Substitutions in a minibinder against TsaE

The target is the tRNA threonylcarbamoyladenosine biosynthesis protein TsaE from unclassified Candidatus Dependentiae.

Target sequence: MKIFFELKDLDKIIKEYILPFMNKKKIFLFKGALGVGKTTLIKQIMKNCGIKELITSPTFNYVNNYKSEKNVDFYHFDLYRLDSQDSFLNLGFDEYLYKKNSYSFIEWPDVIHNITNNIELRDEICFLELSFIDNNFEKRMLVIS

Starting binder sequence: MSEEKREEMEEAFDWALEGFLYRLDKVIKEAEEEGKSVEEEVEKLFNKFVKSLEKKFKEILKK

Predicted complex (target, then binder):
């Protein structure tokens, strides 16, 4: 599914194309170039889910944890600096993916491809890829699969 | 002008700036490969960027 949008459309596309999947999908994998808007999209998704606390980038500590007023856990991963899948496992981050009543939003997920391709998790995974548009400074393309 | 409108303009600027920087790298590379004036091509891109921002800021301020 391909969606073209500008920043002003962000809440609309989240409500129309992302929130409806959250009943079945618990792990959201974000691909895209640096600066394309992955972090912005994740922050706005969590705000639409009722996260009221300050949302900050987890680039240096790999994961930030948030909790909604309905006691649902939200995990925001940034794996840009992670050197291996073994490091992900040694840090115990795979436990987050299996935690009930939670959502995981993961930037730079390629390093954990084998974990996310596991049969136990695969059906709970949504892929999101953000791309720049050559002819427009404000448009992005979102591919959901 | 409200704080909300100022924040919206800043967010719109940051978002468009990333798109401009992505295009800038491509425009420079293409101009060099095609033997075009890099300065002229960058100036054209910058003028489009300023025009796009002007339009966006006017839309925000009319809210």
């Amino acid at each position: 599914m391909k969606i073209f949008f500008e920043l002003k459309d962000l809440d609309k596309i989240i409500k129309e194309y992302i929130l409806p999947f959250m009943n079945k999908k618990k792990i959201f994998l974000f691909k895209g170039a640096l600066g394309v808007g992955k972090t912005t999209l994740i922050k706005q998704i969590m705000k639409n889910c009722g996260i009221k606390e300050l949302i900050t980038s987890p680039t240096f500590n790999y994961v930030n944890n948030y909790k909604s007023e309905k006691n649902v856990d939200f995990y925001h991963f940034d794996l840009y600096r992670l050197d291996s899948q073994d490091s992900f496992l040694n840090l115990g981050f795979d436990e987050y993916l299996y935690k009930k009543n939670s959502y995981s939003f993961i930037e730079w997920p390629d390093v954990i491809h084998n974990i996310t391709n596991n049969i136990e998790l695969r059906d709970e995974i949504c892929f999101l890829e953000l791309s720049f548009i050559d002819n427009n400074f404000e448009k992005r393309m979102l591919v959901i699969s | 002008m409200s704080e909300e409108k100022r924040e919206e303009m800043e967010e719109a600027f940051d978002w468009a700036l990333e798109g401009f920087l992505y295009r800038l790298d491509k425009v420079i590379k293409e101009a060099e490969e095609e033997g075009k004036s890099v300065e002229e091509e960058v100036e054209k891109l910058f003028n489009k960027f300023v025009k796009s921002l002007e339009k966006k800021f006017k839309e925000i301020l009319k809210k």

None of these binders has been made or tested, so every structure and binding effect described here is a computed prediction.

F49A, in the binder's second helix, ranks lower than the starting design. Phe49 lies against Phe137 in a target loop, and with alanine there the model cannot place the binder reliably. Removing the ring probably takes away a hydrophobic surface that holds Phe137. The starting design remains the parent.

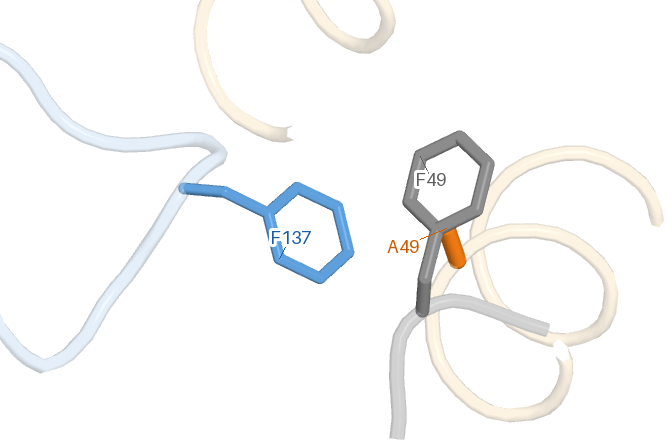
F49A beside target Phe137, with the old side chain in gray, the new one in orange and target residues in blue. Each close-up shows one of several predicted models, with close polar atoms joined by dashes; the description keeps to bonds found in a majority of the models.

E18H/Y22A/K26N, all in the first helix, is predicted to impair binding. In the parent, Glu18 rests on target Gly35 and Phe132, Tyr22 also meets Phe132, and Lys26 forms a salt bridge with target Asp134. The mutant has no dependable binding mode. Losing an aromatic ring and a charge pair could explain this, but the substitutions cannot be judged separately.

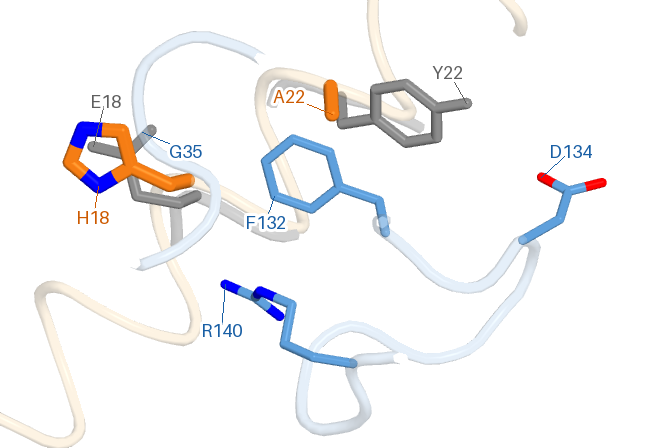
E18H and Y22A with target Gly35, Phe132, Asp134 and Arg140.

Predicted affinity decreases with E18Y/F49Q. A bulky ring replaces the glutamate next to target Gly35 and Phe132, and a polar amide replaces the ring against target Phe137. The binder's position again becomes uncertain. The result fits a need for hydrophobic bulk at position 49, although Tyr18 may contribute.

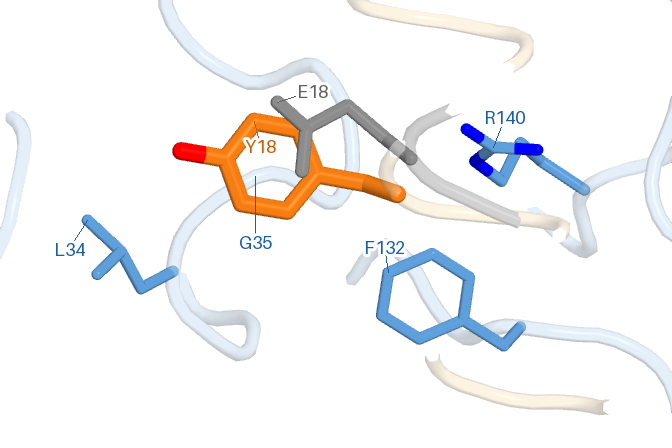
E18Y with target Leu34, Gly35, Phe132 and Arg140.

The W15Y mutant is expected to be a weaker binder. Trp15, in the first helix, contacts target Phe5, Leu7, Gly37, Thr40, Glu138 and Arg140. It also hydrogen bonds to the Glu138 backbone and, through its own backbone, to Arg140. Tyrosine yields no reliable complex, which suggests that this site needs the size and shape of the indole and that aromatic character alone is insufficient.

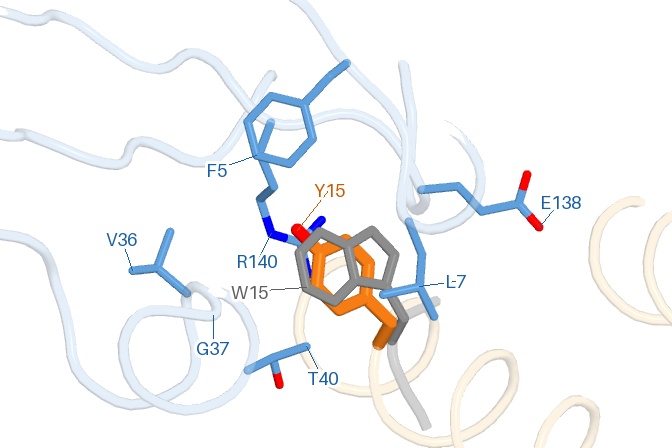
W15Y among target Phe5, Leu7, Gly37, Thr40, Glu138 and Arg140.

A16D, in the first helix, ranks higher than the parent. Ala16 only grazes target Phe137 and Glu138, whereas aspartate packs against Phe137, at the price of bringing a negative charge near Glu138. Binder Ser52 also gains contact with Phe137, while Phe20 and Leu45 lose their packing on it and Trp15 loses target Gly37. These mixed changes do not clearly explain the predicted gain. The mutant becomes the parent.

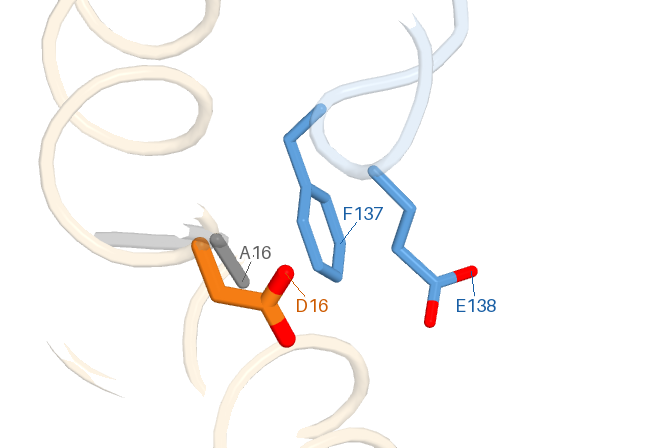
A16D with target Phe137 and Glu138.

With E18T, predicted affinity is about the same. Threonine keeps the glutamate's contacts with target Gly35 and Phe132 and adds hydrogen bonds to the Gly35 backbone and to Arg140. New hydrogen bonds need not bring a net benefit, perhaps because they replace bonds to water. The parent keeps Glu18.

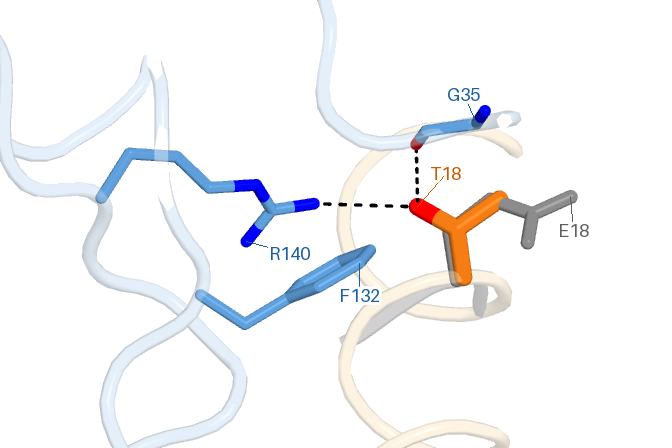
E18T with target Gly35, Phe132 and Arg140.

E11D/K48D ranks level with the parent. Position 11, in the first helix, only brushes target Leu7 with either acid. In the second helix, Asp48 lies against target Phe137 as the lysine did, so a positive charge seems unnecessary there. A salt bridge appears between binder Glu7 and target Lys47 with no overall predicted gain, and neither substitution is kept.

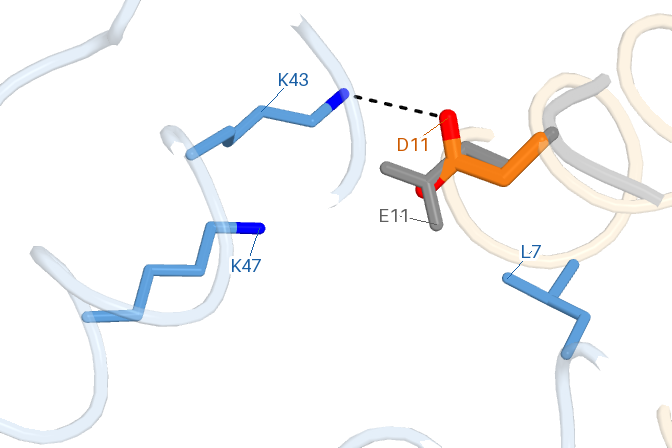
E11D with target Leu7, Lys43 and Lys47.

F20Y/R23Q, both in the first helix, is predicted to improve binding. Either ring at position 20 makes only marginal contact with target Phe137. The clearer change is at position 23, where arginine lay against target Asp134 and hydrogen bonded to its backbone, and glutamine instead packs against Asn135 and Phe137. The shorter, neutral side chain may fit this loop better, but its effect is not isolated from that of Tyr20. Both pass into the new parent.

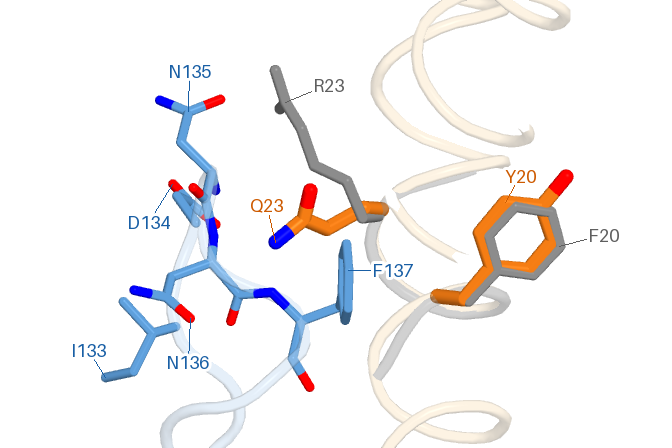
R23Q and F20Y beside the target loop from Ile133 to Phe137.

E7K/D16M, also in the first helix, leaves predicted affinity essentially unchanged. Met16 removes the like-charge pairing with target Glu138 and packs against that residue instead of Phe137. Binder Trp15 picks up packing with target Gly37 and Glu138, and Tyr20 with Phe137. Against this, Ser52 loses its hydrogen bond to Glu138, and Lys7 puts a positive charge near target Lys47 where the glutamate had no lasting contact. The effects may cancel, and the parent stands.

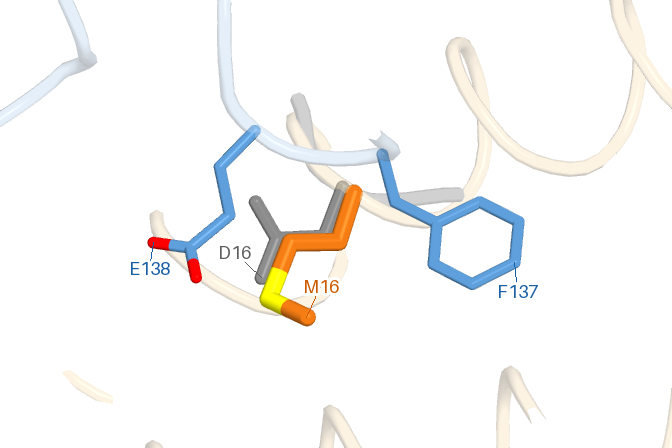
D16M with target Phe137 and Glu138.

W15L/S52D/K56R gives a large predicted loss. Leucine lacks both the broad ring and the side-chain hydrogen bond donor of Trp15. In the second helix, aspartate replaces a serine that touches target Phe137 and hydrogen bonds to Glu138, and arginine replaces the lysine paired with Glu138. No convincing complex emerges. The tryptophan is a likely cause given W15Y, though repulsion between Asp52 and Glu138 could add to it.

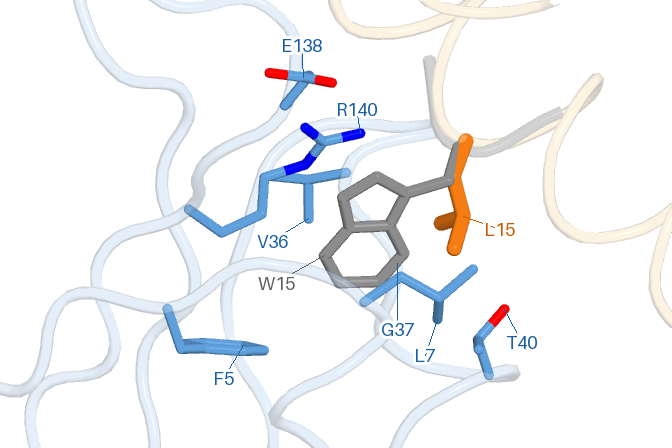
W15L, overlaid on the parent's pose, with target Phe5, Leu7, Thr40, Glu138 and Arg140.

G19A/S52H/K63S is expected to be a stronger binder. In the first helix, Ala19 packs against target Phe132 and Phe137, which glycine hardly reached, and alanine also generally favors a helix. His52 exchanges the serine's hydrogen bond for packing against target Glu138 while staying on Phe137. Position 63, at the binder's tail, has no persistent target contact either way. Binder Trp15 gains packing with Gly37 and Glu138, and Tyr20 with Phe137, while Tyr22 loses a hydrogen bond to target Asp134 and Gln23 leaves Asn135. A closer fit around the target's phenylalanines is a plausible reason for the predicted gain, though no single substitution can be credited. All three are carried forward.

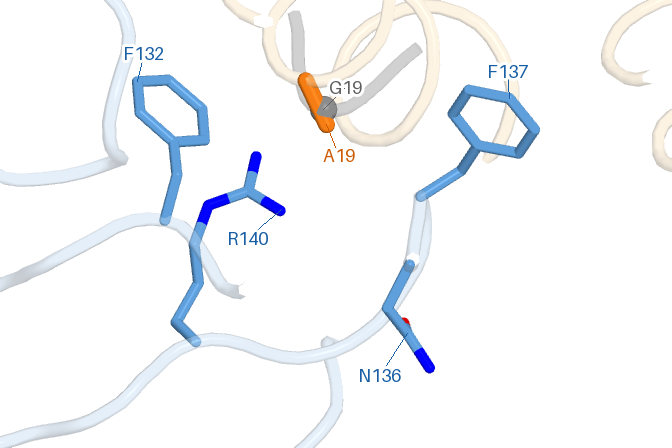
G19A with target Phe132, Asn136, Phe137 and Arg140.

For H52Y, predicted affinity decreases. Tyrosine contacts target Phe137 and Glu138 just as histidine does, but binder Trp15 loses target Gly37, and Asp16 no longer lies against Phe137 or near Glu138. The larger ring may nudge the first helix out of place. His52 stays.

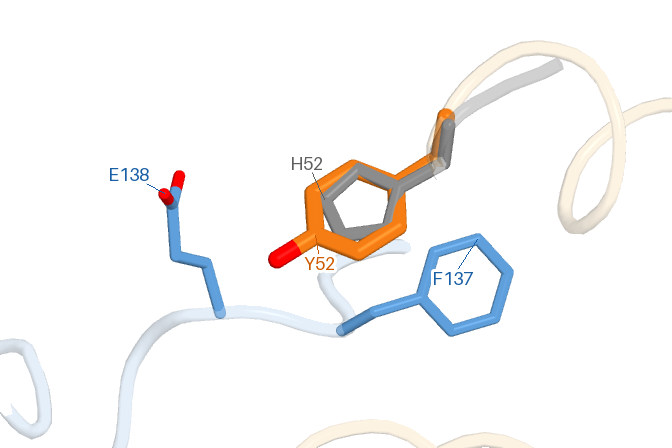
H52Y with target Phe137 and Glu138.

W15L/K48I/H52I ranks far lower than the parent. Aliphatic side chains replace the Trp15 indole, the lysine against target Phe137 and the histidine against Phe137 and Glu138, and the model finds no trustworthy placement. Hydrophobicity alone apparently cannot reproduce these contacts. Leu15 again accompanies a large predicted loss, though again with other substitutions.

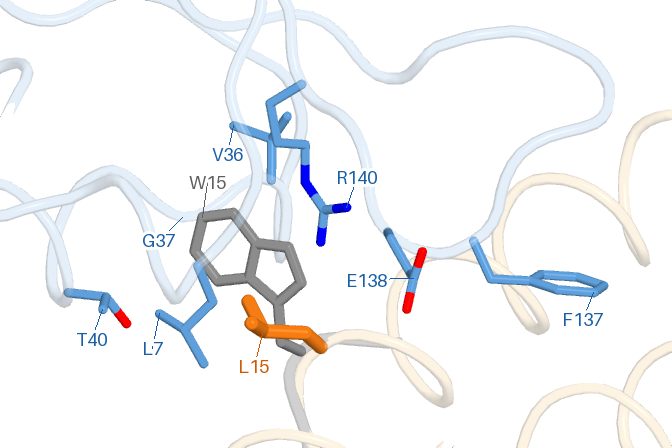
W15L, superimposed on the parent's pose, with target Leu7, Gly37, Thr40, Phe137, Glu138 and Arg140.

W15D/E18Y is expected to be a much weaker binder, and its binding mode is unresolved. Aspartate puts a small charged group where Trp15 covered target Phe5 and Leu7, close to the acidic Glu138. Tyr18 may also crowd target Gly35 and Phe132, but it has only appeared alongside other substitutions, so its share is unknown.

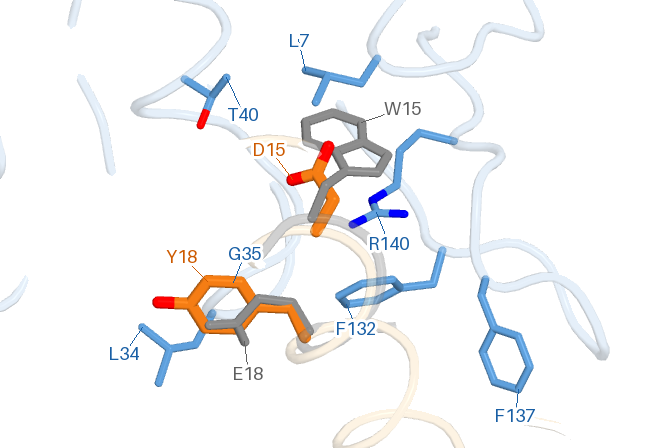
W15D and E18Y, laid onto the parent's pose, with target Leu7, Gly35, Thr40, Phe132 and Arg140.

Predicted affinity decreases sharply with Y20H/K26E/K56M. His20 keeps the tyrosine's contact with target Phe137. However, the salt bridges from Lys26 to target Asp134 and from Lys56 to target Glu138 are gone, and neither replacement stays in touch with the target. Binder Trp15 also loses Gly37, and Asp16 is no longer near Glu138. The likeliest explanation is that this acidic loop needs positive partners, although the lysines are not tested individually.

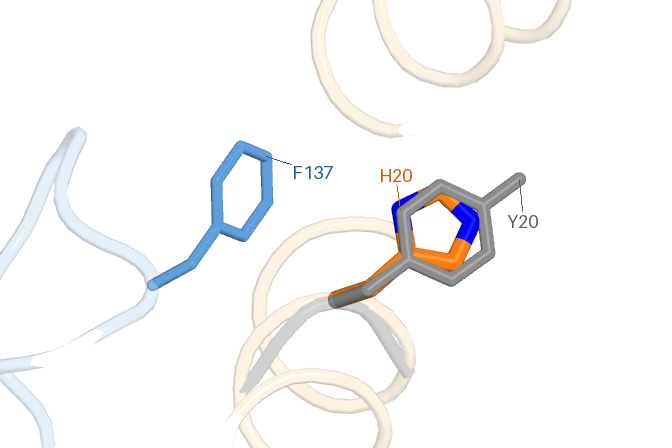
Y20H with target Phe137.

Q23F/H52S comes out as a predicted loss. In the parent, Gln23 hydrogen bonds to the backbone of target Asn136 and touches Phe137. Phenylalanine spreads across Phe132, Ile133, Asp134 and Phe137 but cannot make that bond. Ser52 keeps Phe137 and gives up Glu138, which binder Asp16 now packs against. Binder Glu18 loses Phe132, and the Lys26 salt bridge to Asp134 breaks. The broader contact at position 23 does not appear to repay these disruptions, and the mutant is set aside.

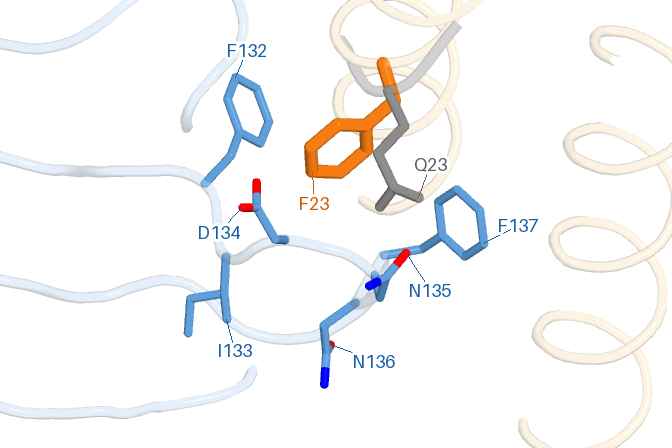
Q23F beside the target loop from Phe132 to Phe137.

A12V/A19M/Y22W, all in the first helix, is predicted to impair binding severely. Val12, like alanine, scarcely reaches target Leu7. Met19 extends beyond target Phe132 and Phe137 to Asp134 and Asn136, and Trp22 adds Asp134 to the tyrosine's contact with Phe132. Binder Asp16 comes against target Glu138, while Gln23 loses both its Asn136 hydrogen bond and its contact with Phe137. The larger side chains probably crowd the loop and displace the glutamine.

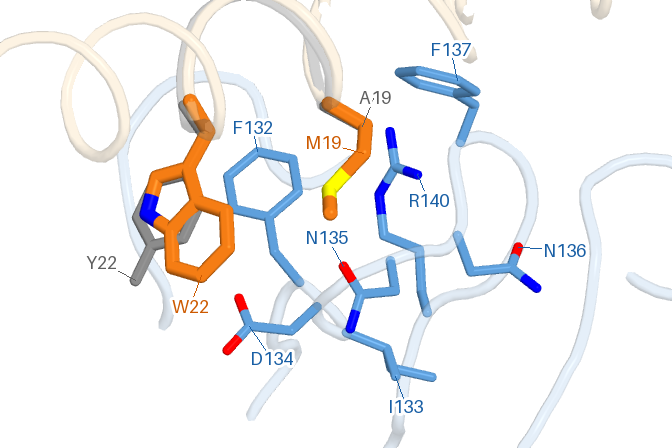
A19M and Y22W with the target loop from Phe132 to Phe137, and Arg140.

The best design is the parent established by G19A/S52H/K63S. It carries A16D/G19A/F20Y/R23Q/S52H/K63S, ranks far higher than the starting design and has a confidently modelled interface.

Final binder sequence: MSEEKREEMEEAFDWDLEAYLYQLDKVIKEAEEEGKSVEEEVEKLFNKFVKHLEKKFKEILKS

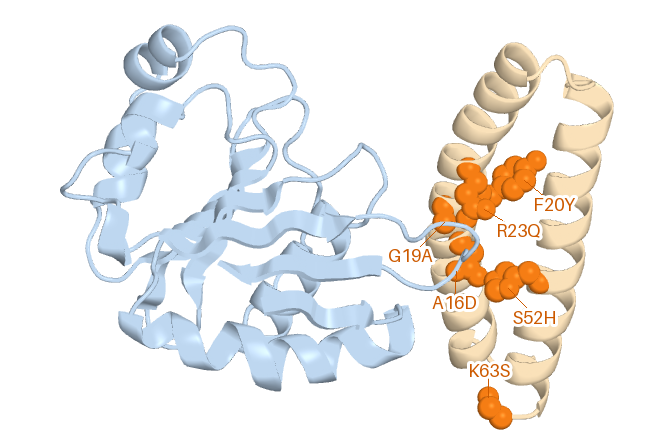
The final complex, with the target in pale blue, the binder in pale orange and the side chains that differ from the start as orange spheres.

Against this target, the predictions favor tryptophan at binder position 15, spanning the site around target Phe5, Leu7, Thr40, Glu138 and Arg140. Every mutant lacking it ranks lower. They also favor close packing around target Phe137, with an aromatic ring at 49 supported by Asp16, Tyr20, Leu45, Lys48 and His52. The preferred combination has a small alanine at 19 against target Phe132 and Phe137, tyrosine at 22 on Phe132, and glutamine at 23 to hydrogen bond with the loop backbone. Lysines at 26 and 56 supply positive partners for target Asp134 and Glu138. Much of this support comes from combined substitutions, so the individual preferences are tentative.

There appears to be some latitude for threonine at 18, aspartate at 11 and 48, and methionine at 16. The predictions argue against shrinking Trp15 or Phe49, removing both lysine salt bridges, enlarging His52 to tyrosine, or adding bulk at 19 and 22 together. Extra contacts alone are a poor guide, especially when they come at the cost of the existing polar interactions with the target loop.